User: The target is damage-inducible protein DinB from Chloroflexota, possibly one domain of it: MFRHQFDYHWHTTFRLLDLAANLIEADYQGHPGYGHGSIHSLLVHLLQTDWAWRQALETGLQQPPLPAEGFPNLMAVKGGFLAEKAAWGSFLDGLAPEEVETEITLTTRRGNPVEFPRWRILQHVVLHGMQHHSELARRLTEHGQSPGNIDFIFYPASAS

The starting design is an 84-residue minibinder: GLTDEELFEELRKRFPGVNPKMDPDDYVVALLPDLSFDMRTARLEIEAGNLSEEVKAAAREDLALLQRMYAAGERKREEVRAAR

The predicted pose of the binder on its target:
Amino acid sequence: MFRHQFDYHWHTTFRLLDLAANLIEADYQGHPGYGHGSIHSLLVHLLQTDWAWRQALETGLQQPPLPAEGFPNLMAVKGGFLAEKAAWGSFLDGLAPEEVETEITLTTRRGNPVEFPRWRILQHVVLHGMQHHSELARRLTEHGQSPGNIDFIFYPASAS
Amino acid sequence: GLTDEELFEELRKRFPGVNPKMDPDDYVVALLPDLSFDMRTARLEIEAGNLSEEVKAAAREDLALLQRMYAAGERKREEVRAAR
């Protein structure tokens, strides 16, 4: 169930990254005055969030976001997503089916233990990705780089 | 309440700079994602069923401060954008 949703997440992320590669730097880095700033900033935010939730699931500890300085351009961002796709794949492969429904305790950065079933975090990562994919798709369309239809219902398991 | 400059000082104290050569205004704007992440943390604690009302009250206070910092940072981002 979640493996297919995460495959959609990576497929859509990389599709949007490929379209972002067609932008001139001024459009890629341009700040619209709302949301997470530039297309670049939105992509870095998504990467930071994907990384942070994986750290929380693997360690039980909430980590600060990766420094944005490590991702100064689109090539660095794409490299980060390639690493996250691989690391998330390994995590999901190692997660027993019964563990999906069990709770994990996450220690927040303030030291407070919060409890969530693992499935809720997994579902959040996919849904959070969809929220930012939608914003990114709109931004890319404004610059002539529309991804067209990105609806999940049309992403079959063998659609590569 | 706190002025934008006081909010920026709280933000710098909360996230000590890692690049001392960065323009202070650019530094404030660069921290908006970190603020967003901390706002999510506070909301997780507020909504957690297993935390005391004392802990939740502290998280609500932090969220209120974070929201004001974020709004001040958004105003600064617009100023920086308009100046280019």
């Amino acid at each position: 169930m979640f493996r297919h949703q995460f495959d959609y997440h990576w497929h859509t992320t990389f599709r949007l990254l490929d379209l972002a590669a067609n932008l001139i730097e001024a459009d890629y880095q341009g700040h619209p005055g709302y949301g997470h700033g530039s297309i670049h900033s939105l992509l870095v935010h998504l990467l930071q969030t994907d990384w942070a939730w994986r750290q929380a699931l693997e360690t039980g500890l909430q980590q600060p976001p990766l420094p944005a300085e490590g991702f100064p351009n689109l090539m660095a961002v794409k490299g980060g997503f390639l690493a996250e796709k691989a690391a998330w794949g390994s995590f999901l492969d190692g997660l027993a089916p019964e563990e999906v429904e069990t709770e994990i305790t996450l220690t927040t950065r303030r030291g407070n233990p919060v409890e969530f079933p693992r499935w809720r975090i997994l579902q959040h990562v996919v849904l959070h990705g969809m929220q930012h994919h939608s914003e990114l798709a709109r931004r890319l369309t404004e610059h002539g780089q529309s991804p067209g239809n990105i609806d999940f219902i049309f992403y079959p398991a063998s659609a590569s | 309440g706190l002025t934008d400059e006081e909010l920026f000082e709280e933000l710098r104290k909360r996230f000590p700079g890692v690049n001392p050569k960065m323009d202070p205004d650019d530094y404030v704007v660069a921290l908006l994602p970190d603020l967003s992440f901390d706002m999510r943390t506070a909301r997780l604690e507020i909504e957690a069923g297993n935390l005391s009302e004392e802990v939740k009250a502290a998280a609500r206070e932090d969220l209120a401060l974070l929201q004001r910092m974020y709004a001040a940072g958004e105003r600064k981002r617009e100023e920086v954008r308009a100046a280019r």

What does the site look like?

Expert: The binder's second helix lies across target Ala52, Trp53, Gln62 and Pro65 and reaches the strands and loop spanning target Thr108 to Phe116. There, target Arg109 and Arg110 pair with acidic binder residues. The third helix also reaches target Gly35, in another loop. All structures and outcomes here are computed predictions, with nothing measured.

User: What does leucine in place of Arg77 do?

Expert: The variant is level with the start by the score. In the third helix, arginine hydrogen-bonds to the backbone of target Gly35, whereas leucine only brushes that loop. The pose shifts and binder Asp26 gains hydrogen bonds to target His31 and Ser41, which may compensate. Only superior variants are carried forward, so the start remains the best design so far.

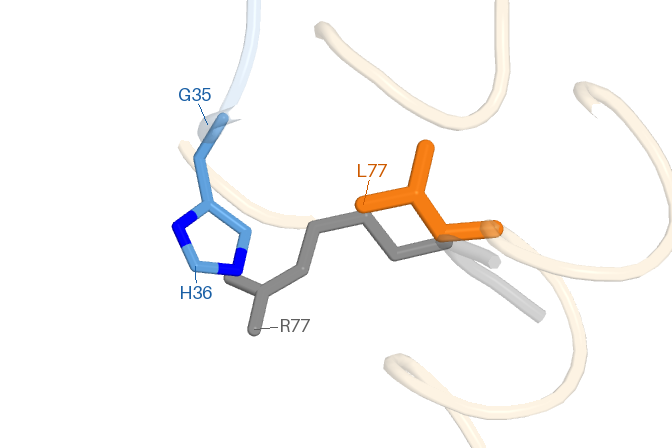
Leucine (orange) in place of Arg77 (gray), with target Gly35 and His36 (blue) and the old binder laid onto the new pose. Here and below, any dashes link polar atoms that lie close in one sampled model; only those that persist from model to model count as bonds in the text.

User: And proline in place of Arg81?

Expert: The score is essentially unchanged. Arginine grazes target His31 to Gly33, and proline makes no lasting contact. So near the chain's end, a helix-breaking residue probably has little to disrupt.

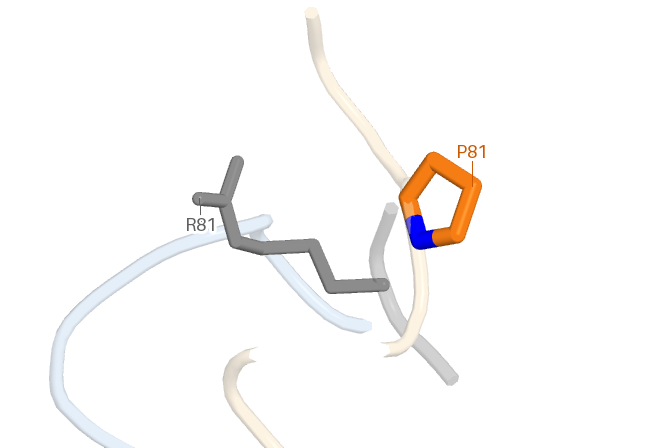
Proline in place of Arg81, with the old binder laid onto the new pose.

User: What about proline in place of Glu45?

Expert: This variant is far inferior by the score. Glu45, in the second helix, hydrogen-bonds to target Thr108 and Asn112 and forms a salt bridge with Arg110. With proline, the binder cannot be placed reliably. Lost polar contacts and a distorted helix could both contribute.

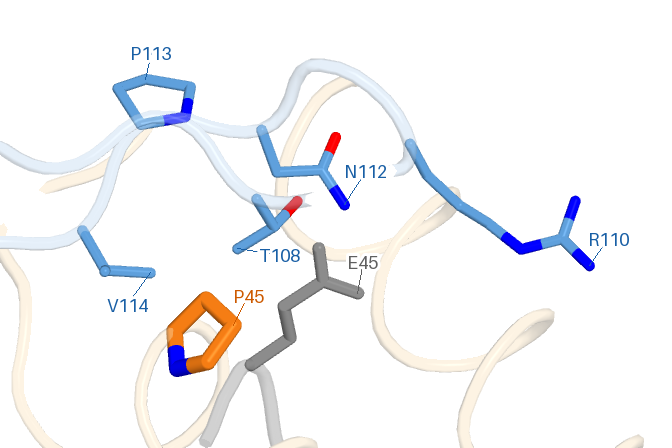
Proline in place of Glu45, with target Thr108, Arg110 and Asn112 to Val114.

User: And glutamine in place of Glu45?

Expert: By the score it is also far inferior, and its pose is uncertain. Glutamine keeps glutamate's size and can hydrogen-bond, but cannot form the salt bridge with target Arg110. That suggests the charge itself matters.

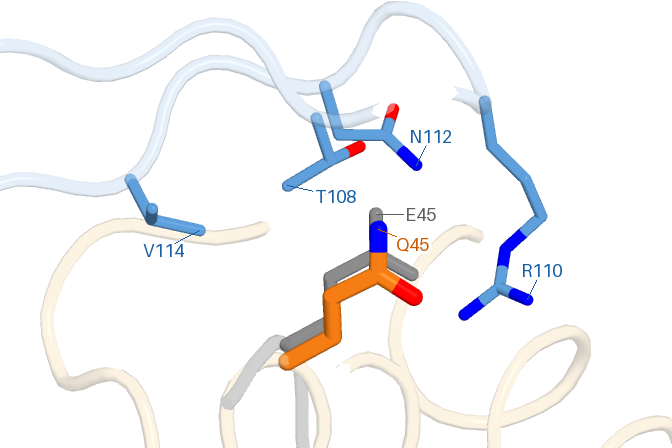
Glutamine in place of Glu45, laid onto the earlier pose, with target Thr108, Arg110, Asn112 and Val114.

User: How about leucine in place of Glu45?

Expert: Again the result is far inferior by the score, with no dependable pose. Leucine suits a helix but offers neither charge nor side-chain hydrogen bonds. All three replacements remove the carboxylate, the likeliest common cause.

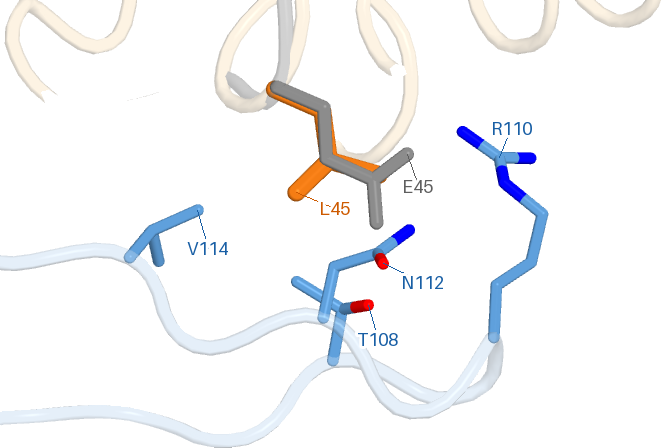
Leucine in place of Glu45, laid onto the earlier pose, with target Thr108, Arg110, Asn112 and Val114.

User: What happens with tryptophan in place of Leu44?

Expert: It is inferior by the score. This second-helix leucine rests against target Trp53 and Phe116, while tryptophan keeps only Phe116. The broad, rigid ring may fit poorly between the two aromatics.

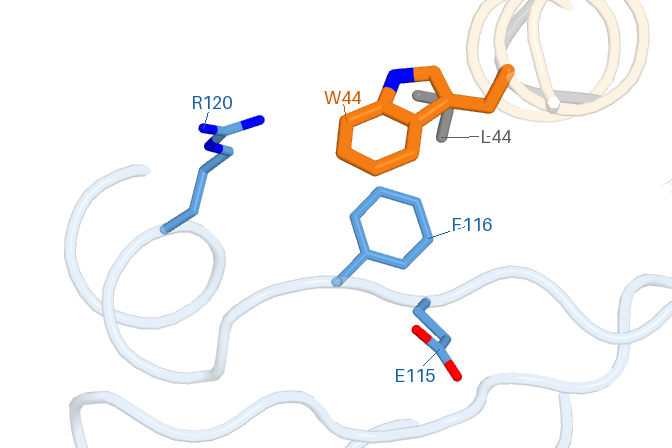
Tryptophan in place of Leu44, with target Glu115, Phe116 and Arg120 and the old binder laid onto the new pose.

User: And glutamine in place of Asp62?

Expert: The score stays about the same. This third-helix position loses its salt bridge with target Arg110, though glutamine still lies against that arginine. This charge appears dispensable, unlike that of binder Glu45.

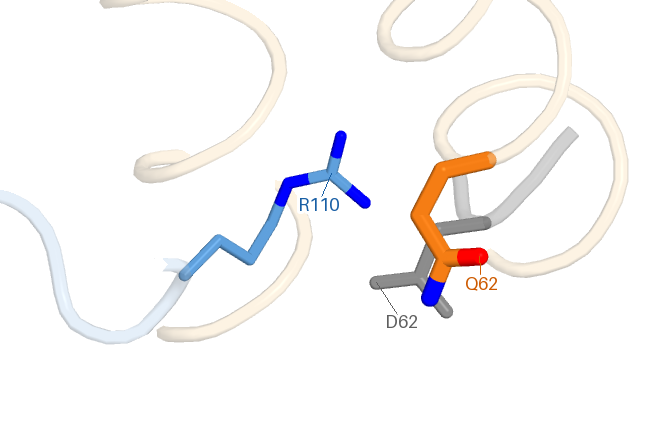
Glutamine in place of Asp62, with target Arg110.

User: What does aspartate in place of Ala42 do?

Expert: That substitution is far inferior by the score. The second-helix alanine only skims target Arg110, and the variant has no trustworthy pose. Despite the positive charge nearby, aspartate may crowd the site or weaken the helix.

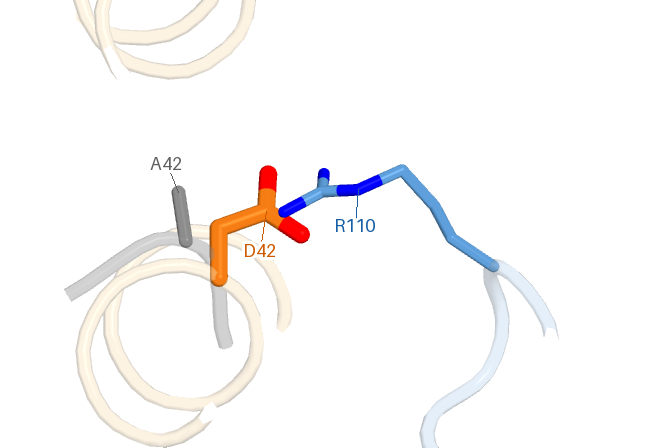
Aspartate in place of Ala42, laid onto the earlier pose, with target Arg110.

User: And tyrosine in place of Val55?

Expert: By the score, it is inferior. From the third helix, tyrosine packs against and hydrogen-bonds to target Asn112, which valine hardly reaches. Binder Ala48 gains contacts too, but binder Asn50 and Leu51 lose theirs with target Pro113. Rearranging that binder loop may cost more than it returns.

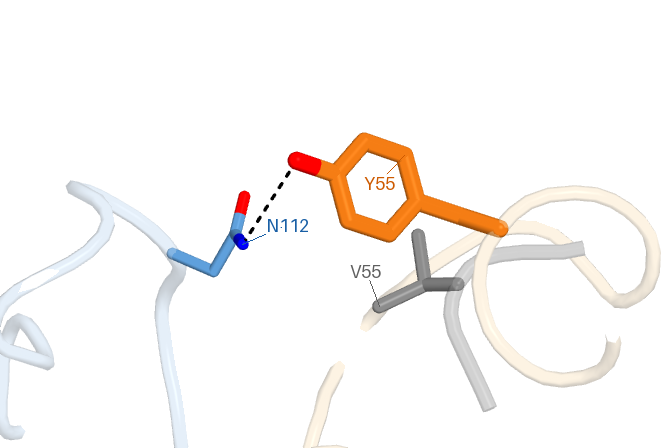
Tyrosine in place of Val55, with target Asn112.

User: How does tryptophan in place of Phe37 fare?

Expert: It is comparable by the score, so the start is still the best design so far. Either ring on the second helix contacts target Ala52 and Pro65. Tryptophan trades target Gln62 for Gln48 and Thr49, apparently an even exchange.

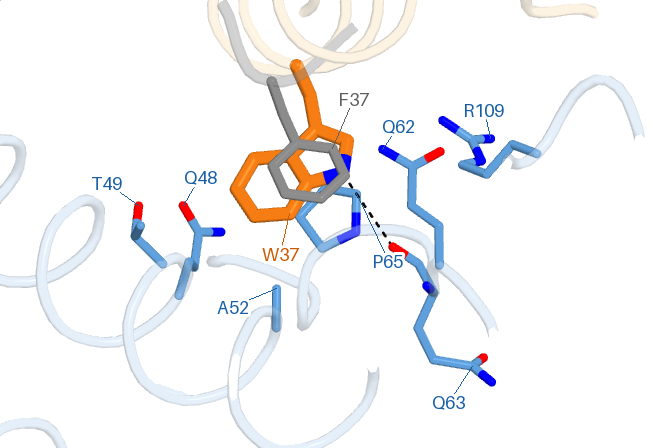
Tryptophan in place of Phe37, with target residues including Gln48, Thr49, Ala52, Gln62 and Pro65.

User: What about tyrosine in place of Pro33?

Expert: This variant is superior by the score and becomes the best design so far. Proline scarcely meets target Gln48, whereas tyrosine settles against target His36 and His45. Binder Asp25 and Asp26 also gain contacts with target His31. The ring probably fills unused space, and removing proline may steady the second helix.

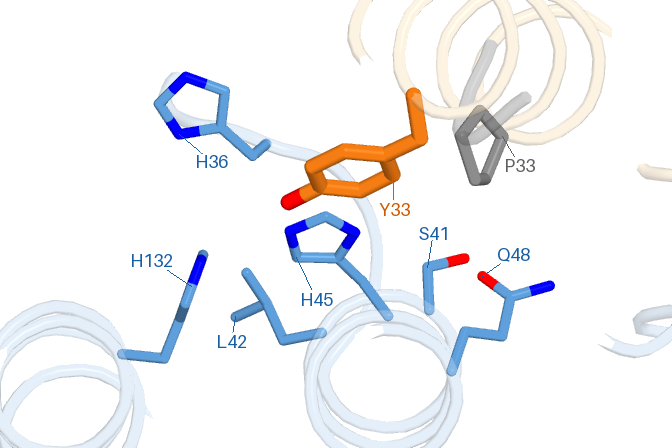
Tyrosine in place of Pro33, with target residues including His36, Ser41, His45 and Gln48.

User: And isoleucine in place of Thr41?

Expert: It is far superior by the score and is carried forward with Tyr33. Isoleucine gives up threonine's hydrogen bond to target Gln62, keeps the packing against Gln62 and Thr108, and adds Trp53. Binder Phe15 and Asp34 also meet target Pro65. A nonpolar side chain seems to suit this stretch of the second helix, facing an aromatic ring.

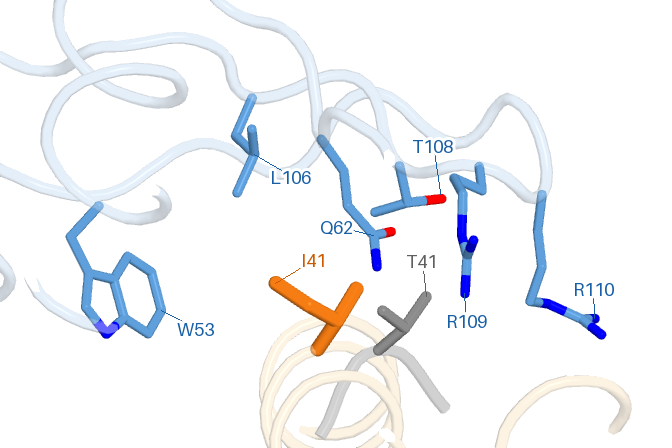
Isoleucine in place of Thr41, with target residues including Trp53, Gln62, Leu106 and Thr108.

User: What does glutamate in place of Arg81 do?

Expert: By the score it roughly matches the best design so far, and is not kept. Glutamate rests on target Gly33, in a loop that arginine only brushes. Binder Ile41 loses its contact with target Trp53, so that contact alone is unlikely to explain isoleucine's advantage.

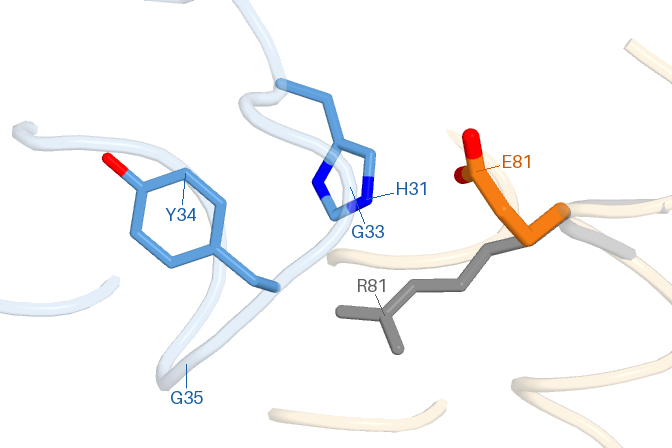
Glutamate in place of Arg81, with target His31 and Gly33 to Gly35.

User: And phenylalanine in place of Arg40?

Expert: The variant is inferior by the score. In the best design so far, this second-helix arginine lightly touches target Trp53, His124 and His128. Phenylalanine packs against Trp53, but binder Ile41 loses that contact and binder Asn50 loses a hydrogen bond to the backbone of target Glu115. The ring may disturb the surrounding fit.

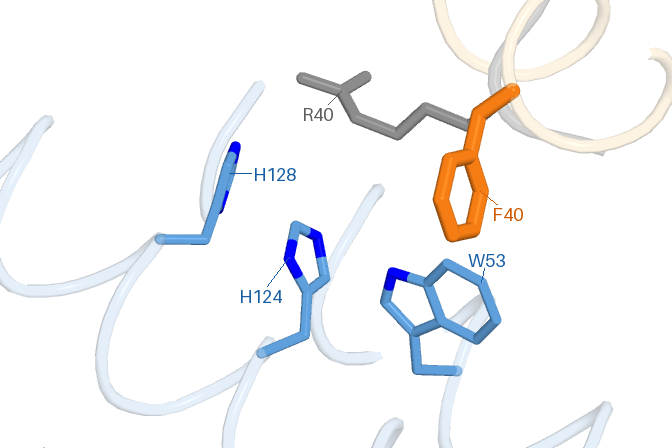
Phenylalanine in place of Arg40, with target Trp53, His124 and His128.

User: How about serine in place of Ala59?

Expert: The score hardly moves, and alanine stays. Both residues graze target Arg110 from the third helix. Serine also approaches target Asn112, but its hydroxyl finds no steady partner there.

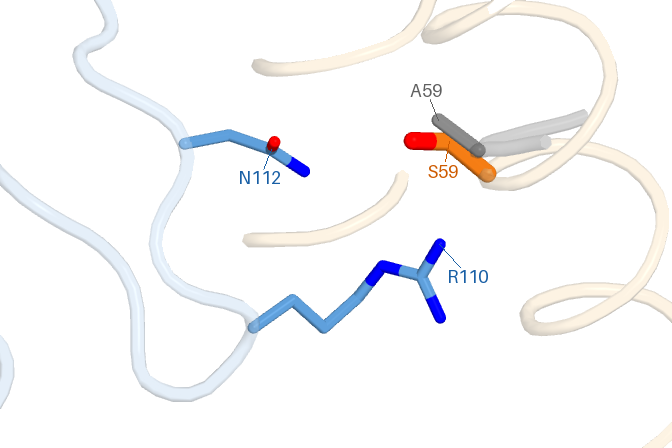
Serine in place of Ala59, with target Arg110 and Asn112.

User: What happens with glutamate in place of Asp25?

Expert: By the score it is superior, so it is kept. The longer side chain, early in the second helix, stays against target His31 but loses aspartate's hydrogen bond to it. Binder Tyr33 gains a hydrogen bond to the backbone of target His36, while binder Arg77 loses its bond to target Gly35. These exchanges do not clearly explain the gain.

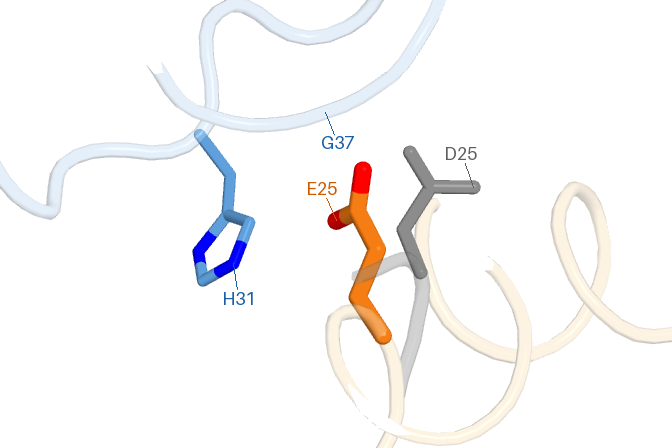
Glutamate in place of Asp25, with target His31 and Gly37.

User: And tyrosine in place of Ala30?

Expert: This substitution is superior by the score and is retained. Alanine has no consistent target contact, while tyrosine extends from the second helix to target Ser41, Val44 and Ala68. Binder Tyr33 gains a hydrogen bond to target Ser41 as binder Asp26 loses one, and binder Asp23 leaves target His31. Covering more surface plausibly outweighs those losses.

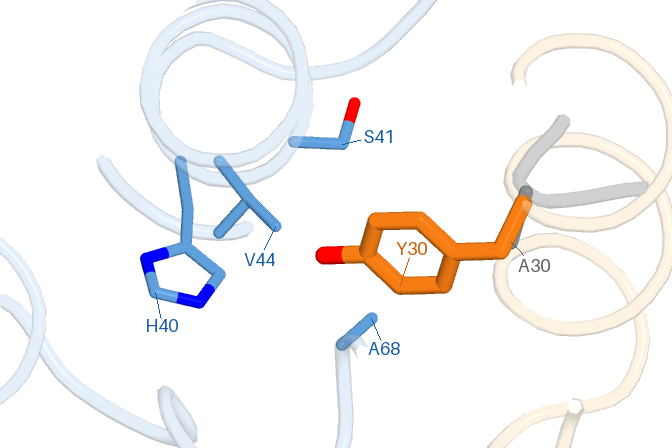
Tyrosine in place of Ala30, with target His40, Ser41, Val44 and Ala68.

User: Which design is best overall?

Expert: The one combining Glu25, Tyr30, Tyr33 and Ile41. It is far superior to the start by the score, and its interface is predicted with confidence.

Its sequence is: GLTDEELFEELRKRFPGVNPKMDPEDYVVYLLYDLSFDMRIARLEIEAGNLSEEVKAAAREDLALLQRMYAAGERKREEVRAAR

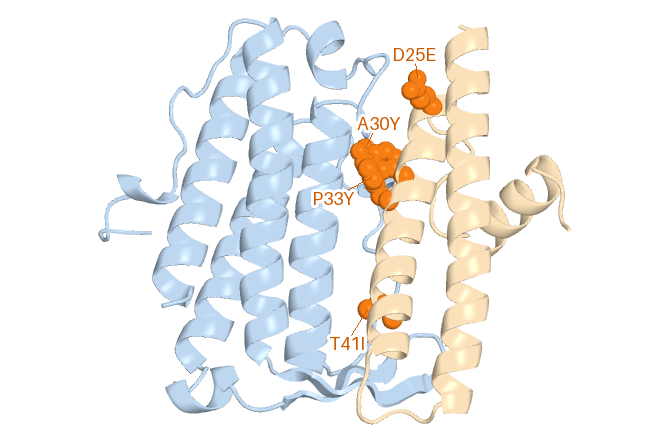
The whole final complex, with the target pale blue, the binder pale orange and side chains that differ from the start as orange spheres.

User: What does this target want from a binder?

Expert: The predictions favor an interface carried by the binder's second helix. At one end, they favor Glu45 against target Thr108, Arg110 and Asn112, with a small alanine at binder position 42. In the middle, they favor nonpolar Ile41 and Leu44, with either phenylalanine or tryptophan at 37. Toward the other end, they favor tyrosines at 30 and 33, covering the target helix around Ser41, and glutamate at 25 beside target His31.

They disfavor removing the carboxylate at binder position 45, adding one at 42, or introducing the bulky aromatics tried at 40, 44 and 55, even when these bring new contacts. Binder positions 59, 62, 77 and 81 tolerate the substitutions tried, with no predicted gain in binding.